Reshaping an Antibody Interface Against a YlbF Family Regulator

The starting design was an antibody Fv whose heavy chain (HC) and light chain (LC) lay against a mostly helical surface of a YlbF family regulator. Residues are numbered sequentially along each chain.

Target: MLYTEEIFECIEGAEHINMMLKHSSAYHEYRDSYIEIEQNKEVQQLKRDFLKIKIQYEEVQRFGRYHPDYTKIMMETRKRKKAYDMHPLVVLFKQKETQLQQLLDEIITIVAHAISNEAKVERGNPFFVDHVCSSGCGCS

Starting design: VH: EVKLEESGGGLVQPGGSMKLSCAASGFTFSEVFMDWVRQSPEKGLEWVAEILNKKNNYAIHYAESVKGRFTVSRDDSKSSVYLQMNSLRAEDTGIYYCSGGLLAYWGQGTLVTVSA VL: QVVLTQSPGIMSASPGEKVTITCSASSSVTRMYWFQQKPGTSPKLWIYSTSALASGVPARFRGSGSGTSYSLTISRMEAEDAATYYCQQKSRGIVTFGGGTKLEIK

Predicted starting complex, target first:
């Protein structure tokens, strides 16, 4: 990447946003829910049980319906995944993960709109709606 | 079966020092966060310190009331956690519990009495 | 640091009564934990993550709440439920407990 003044300033801004995110409640709630899963014996056992069947699931996927245990392994895999996914701590973690992802998506959307607005300013910016509309077109 | 057993409590004079130990079994000790919690009639349950696992760089947190006087440590090869208590005060008197897994596991406690 | 205030400090209930113990936080917390302690024993994790019952806890217990207001409810009091109950939260690495609620059987 070329090291122009504008690009360097953008990178510094992104680093500052990252520091602010790590102080946010969304980040801390995500991290705390992850830690709670990591420290919970029941959830860790459910995770180990699922990982054990996953190896057999991958074998079944290679051979398809010709594998002698196809139906059994497929159903057991779904059962173990559901047991893990439905644990209250895993449900909570997924909720906090989604919450953090929504915050990240909002930040990305703001950056994307700022870029799009700069391009439109050159042709007819909504800030200058009167200017653009008074010239008869270019309103988007 | 999870088992935590504290030891090292007893009578100590104000300003003295004491080291508590906790031996653990029945779980993968090296993966589990460990805590010290104390209890007295005056203050009830009071969290003292936490030491995280290796994955989290053995990070340590202390209650403000003990910071600078107490040091928590662990030895994963011995499945043990320790609490070094210095500059002890009367308000440090209580039953000290070893706890783990975000306070899911508890020992029976060891009594610490700080009295002139 | 988050201060937890439990109410009531002491209460009595007859067998079969519904019991509600409350825990108020000085600032918003994301989840609450409850411990049961009987005389001469160490605390036991009773309810974790606000509403999940620890292993071996009878189904008559329920945890609920959000923000600054949490509760532990026993749908029908039994003699074995007489104990002291503590709420607990962890925020930014710092753990605090409520002052406890002593629940007695009439």

HC E31 and F33 made backbone hydrogen bonds to target Q39, HC L102 rested against target I35, E36 and Q39, and HC K55 formed a salt bridge with target E38. LC R31 and Y33 engaged target E36, LC R92 bonded to target H28, and LC Y48 and A52 lay near target L89 and P88, respectively. All structures and binding outcomes here were predicted from modelled complexes, not measured. Each design was built on, and compared with, the best so far, called the incumbent.

The first substitution, HC F33->L, improved the modelled interface. Leucine gave up contact with target I35 but kept the packing and backbone hydrogen bond at target Q39, while LC T30 gained a hydrogen bond to target E29. An aromatic ring was apparently unnecessary here, and this design became the incumbent.

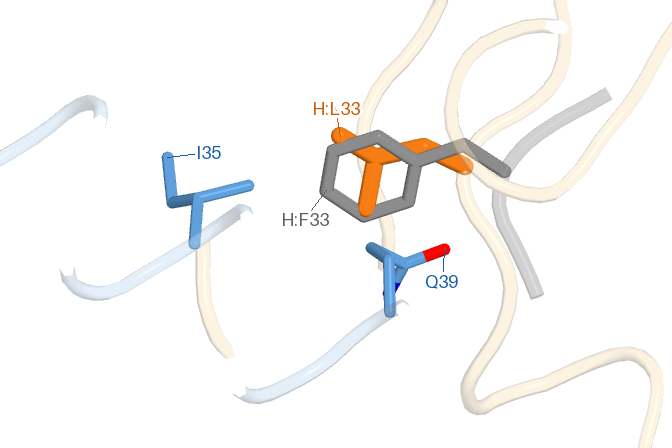
HC F33->L beside target I35 and Q39, with the old side chain gray, the new one orange and target residues blue. These views use one predicted model apiece and draw its polar contacts as dashes; the discussion ignores those that don't recur across predictions.

HC L33->V / HC N56->H / LC Y33->T / LC S49->P was predicted to bind more tightly. Valine preserved the contacts with target Q39. Histidine traded a hydrogen bond to target R31 for one to E38 and settled against Y34 and I35. Proline supplied a nonpolar surface for target P88 and L89. Threonine lost the tyrosine's hydrogen bond to target E36, but LC Y48 acquired one. No single substitution could be credited, and all four were carried forward.

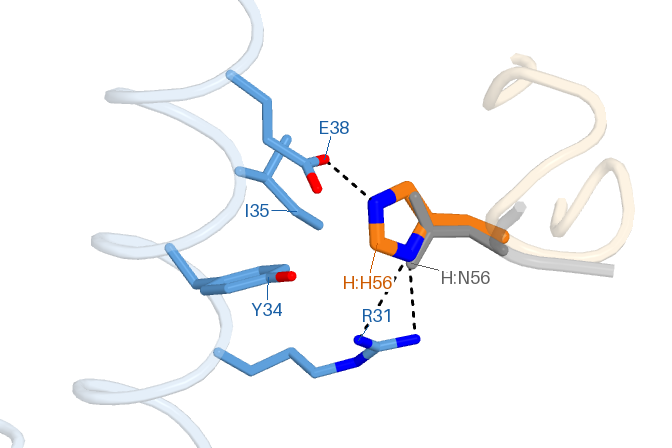
HC N56->H with target R31, Y34, I35 and E38.

The calculation strongly disfavored HC G101->D / LC R92->F. Phenylalanine lay against target S25 and H28 but could not reproduce arginine's hydrogen bonds to H28 and the H23 backbone. Aspartate met target Q39, bringing negative charge toward an already acidic helix. Either change could have been costly.

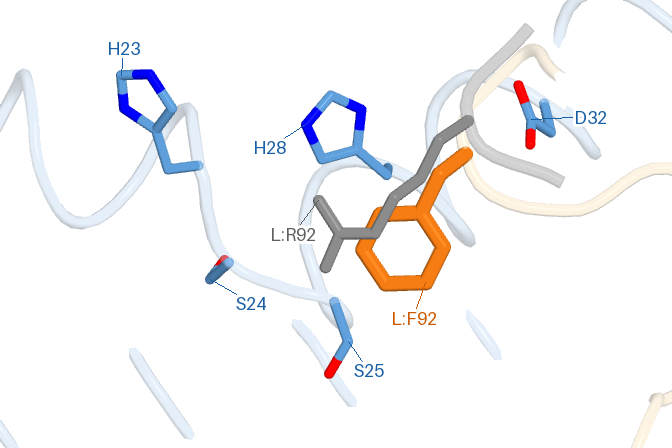
LC R92->F with target H23, S24, S25, H28 and D32.

With HC V33->G / LC R92->K, the modelled interface deteriorated sharply, and no reliable pose emerged. Glycine removed the side chain that had met target Q39. Lysine kept the charge but lacked arginine's broad hydrogen-bonding group. Both were plausible causes.

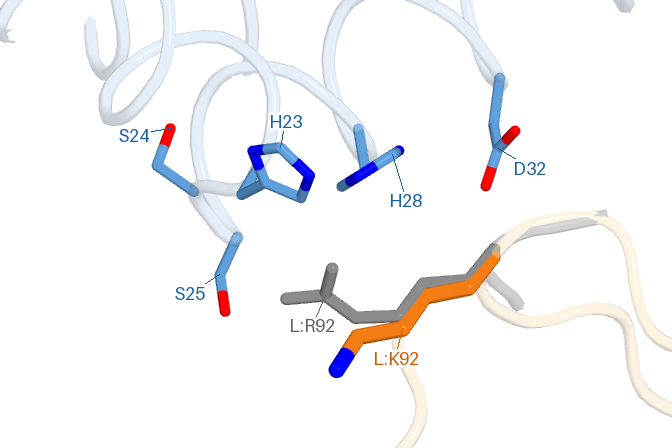
LC R92->K, laid onto the earlier design's pose, with target H23, S24, S25, H28 and D32.

LC Y48->T / LC G93->L was predicted to bind more weakly. The short threonine lost the hydrogen bond to target E36 and the contact with L89. Leucine, like glycine, only grazed target D32, and neighboring LC R92 lost its hydrogen bond to target H28. The incumbent stood.

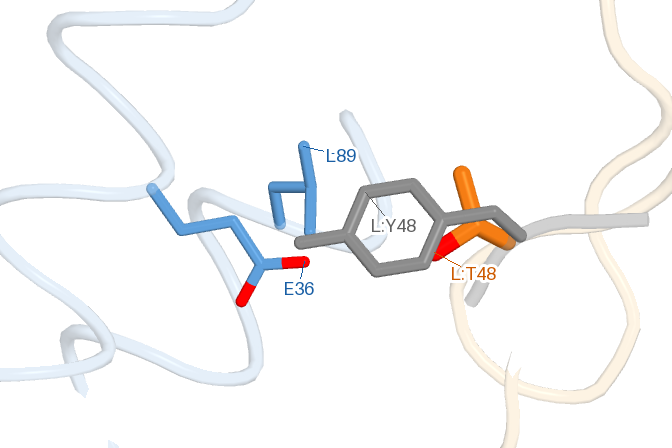
LC Y48->T with target E36 and L89.

HC V33->K / HC G101->T / HC Y105->E / LC R31->L was predicted to destabilize the complex greatly, and the binder could not be placed with confidence. Leucine could not replace arginine's salt bridge to target E36, but three simultaneous changes near target Q39 and K41 obscured the cause.

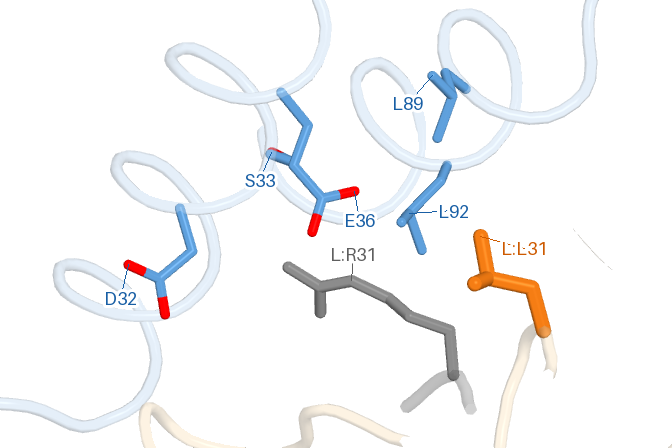
LC R31->L with target D32, S33, E36, L89 and L92.

The modelled interface deteriorated with LC R31->N / LC P49->Y. Tyrosine added contact with target L92, but asparagine found no lasting partner, and the salt bridge to target E36 disappeared. So did the one between HC K55 and target E38. Added packing and new hydrogen bonds elsewhere apparently did not compensate.

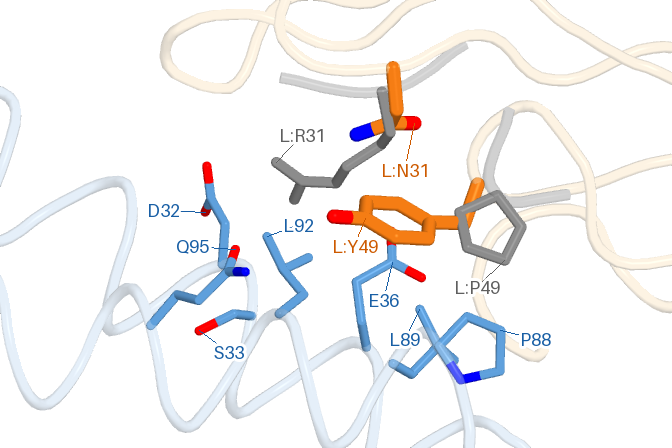
LC P49->Y / LC R31->N with target D32, S33, E36, P88, L89, L92 and Q95.

LC Y48->N left predicted binding essentially unchanged. Asparagine gave up the ring's packing against target E36 and L89 but, unlike the earlier threonine, kept the hydrogen bond to E36. This suggested that the bond mattered more than the ring at this framework position. The incumbent kept its tyrosine.

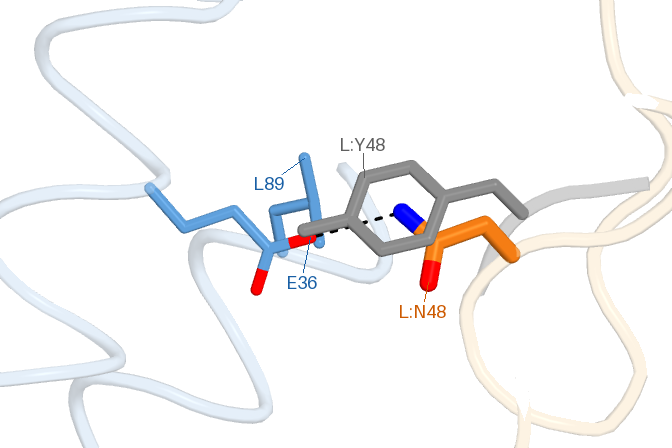
LC Y48->N with target E36 and L89.

The calculation was indifferent to HC L52->W. Tryptophan reached target R31 and I35, where leucine had made little contact, while HC K55 and LC T30 lost packing against target E38 and K96, respectively. Gains and losses may have cancelled, and the substitution was not kept.

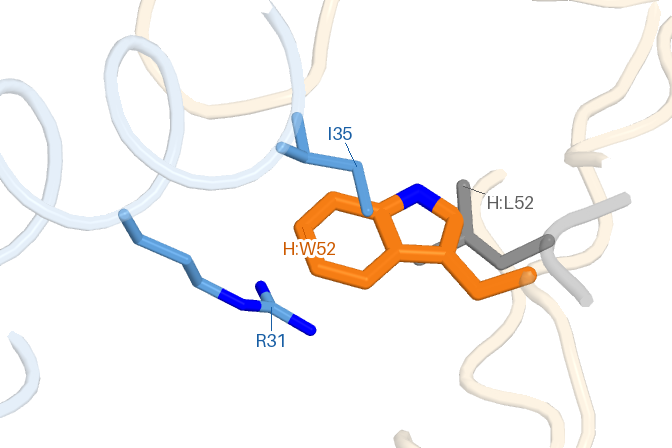
HC L52->W with target R31 and I35.

LC R31->V was strongly disfavored by the calculation and yielded no dependable pose. Because it was made alone, this substitution isolated the importance of the arginine. Valine, leucine and asparagine all lack the reach and charge to pair with target E36, so the missing salt bridge plausibly contributed to each setback.

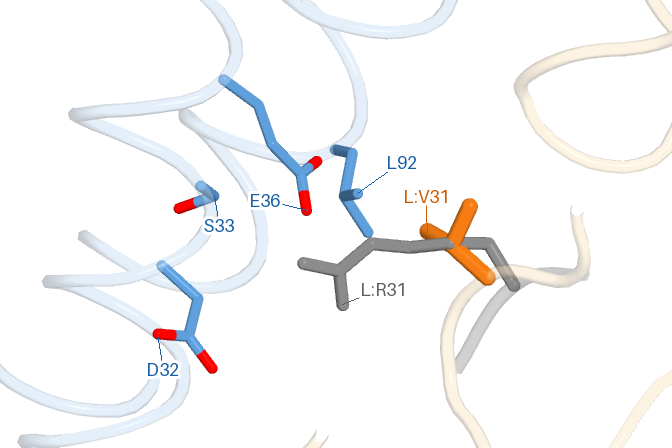
LC R31->V, laid onto the earlier design's pose, with target D32, S33, E36 and L92.

HC V32->P / HC G101->S made no appreciable difference to the modelled interface. Both positions only brushed target Q39 before and after, so there was little to gain or lose. Neither substitution was retained.

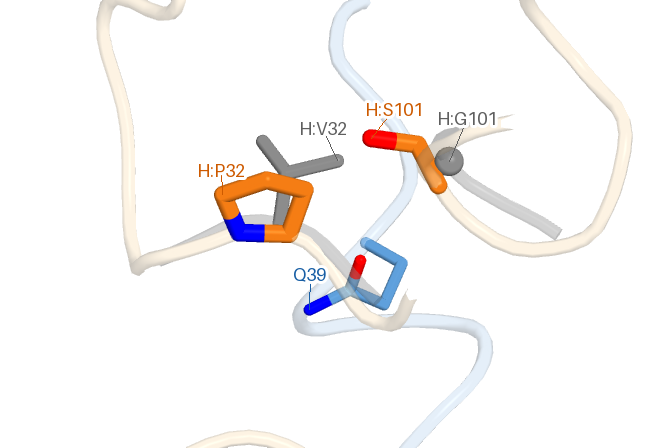
HC V32->P / HC G101->S with target Q39.

Predicted binding also held level with HC N53->D, which was set aside. Asparagine had scarcely met target Q39, and aspartate placed a negative charge near target E38. The contacts did not explain why this repulsion carried no clear cost.

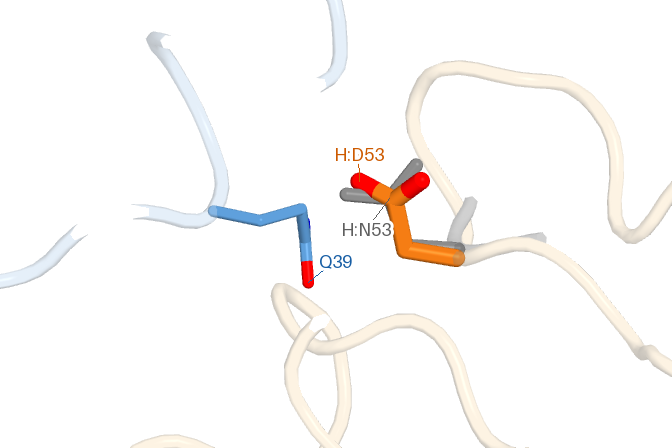
HC N53->D with target Q39.

HC K55->E / HC L102->I was predicted to bind about as tightly as the incumbent, which remained in place. Isoleucine preserved the packing against target I35, E36 and Q39. Glutamate kept the hydrogen bond to target Y34 but replaced the E38 salt bridge with a like-charge approach, while HC N53 gained a hydrogen bond to E38. This salt bridge therefore seemed dispensable.

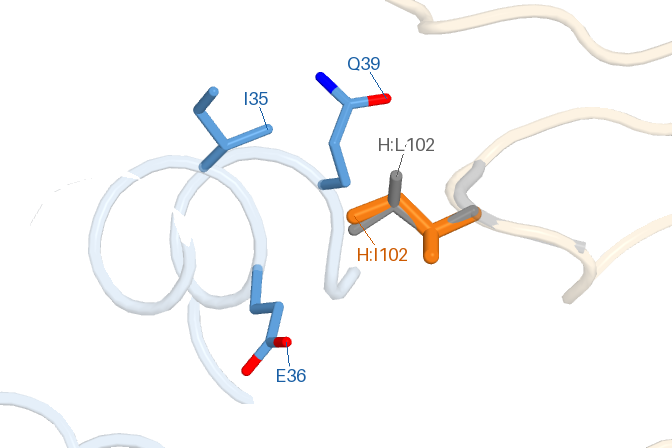
HC L102->I with target I35, E36 and Q39.

HC N53->F / LC Y48->W was predicted to destabilize the complex severely, leaving no trustworthy pose. Tryptophan may have been too bulky or poorly oriented to bond with target E36 as tyrosine and asparagine had. Phenylalanine might equally have crowded the region near target Q39.

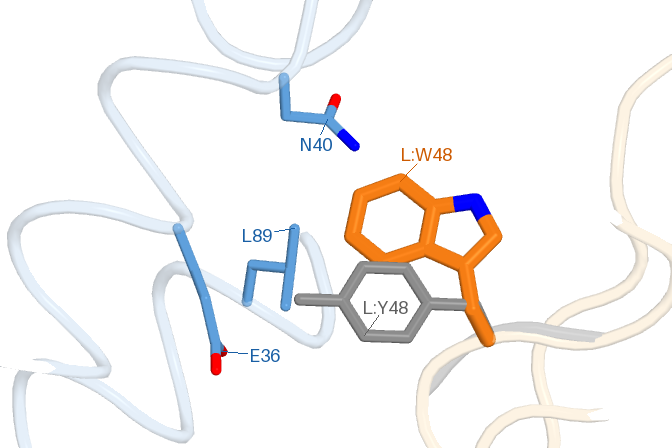
LC Y48->W, laid onto the earlier design's pose, with target E36, N40 and L89.

The modelled interface improved with HC G101->F / LC T30->W. Phenylalanine lay against target Q39 and K41, where glycine had offered almost nothing. Tryptophan extended threonine's contact with target K96 across E29, S33 and L92. HC Y105 also gained packing against target K41, and LC P49 against target L92. Flat rings can cover the aliphatic stems of polar side chains, which probably helped, although their contributions were not separated. This design became the incumbent.

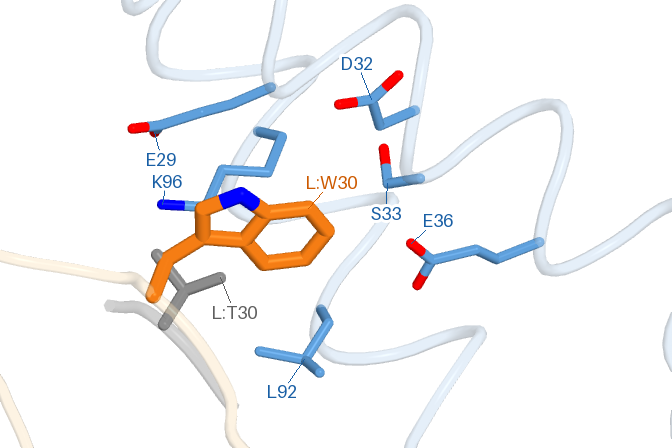
LC T30->W with target E29, D32, S33, E36, L92 and K96.

HC F101->N / HC L102->M / LC S91->D / LC R92->P was heavily disfavored by the calculation, with no credible placement of the binder. It removed the new phenylalanine, altered the leucine beside target I35 and eliminated the arginine that bonded to target H23 and H28. The damage could not be apportioned.

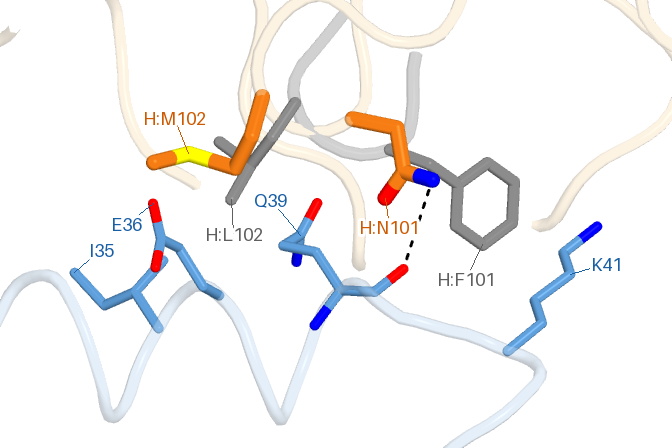
HC L102->M / HC F101->N with target I35, E36, Q39 and K41.

The best design overall thus carried HC F33->V / HC N56->H / HC G101->F / LC T30->W / LC Y33->T / LC S49->P. Its modelled interface was confident, and it was predicted to bind far more tightly than the starting design.

Final design: VH: EVKLEESGGGLVQPGGSMKLSCAASGFTFSEVVMDWVRQSPEKGLEWVAEILNKKHNYAIHYAESVKGRFTVSRDDSKSSVYLQMNSLRAEDTGIYYCSGFLLAYWGQGTLVTVSA VL: QVVLTQSPGIMSASPGEKVTITCSASSSVWRMTWFQQKPGTSPKLWIYPTSALASGVPARFRGSGSGTSYSLTISRMEAEDAATYYCQQKSRGIVTFGGGTKLEIK

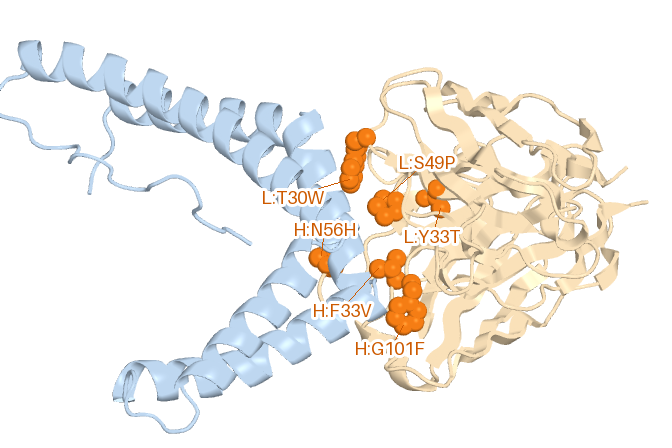
The whole final complex, with the target pale blue, the binder pale orange and side chains that differ from the start as orange spheres.

The predictions favored a binder centered on target I35, E36 and Q39. Target E36 was best served by arginine at LC 31 and a suitably placed hydrogen-bond donor, tyrosine or asparagine, at LC 48. Around target Q39, the calculation favored backbone hydrogen bonds from HC 31 and 33 and branched aliphatic side chains at HC 33 and 102. Rings at HC 56, HC 101 and LC 30, and proline at LC 49 against target P88 and L89, belonged to favored combinations.

The clearest change to avoid was loss of LC R31. Every design lacking LC R92, the partner of target H23 and H28, also fared far worse in the calculation, though always with other substitutions present. The same caution applied to glycine or lysine at HC 33 and to the pairing of phenylalanine at HC 53 with tryptophan at LC 48. Negative charge near target E38, by contrast, was tolerated but brought no predicted gain.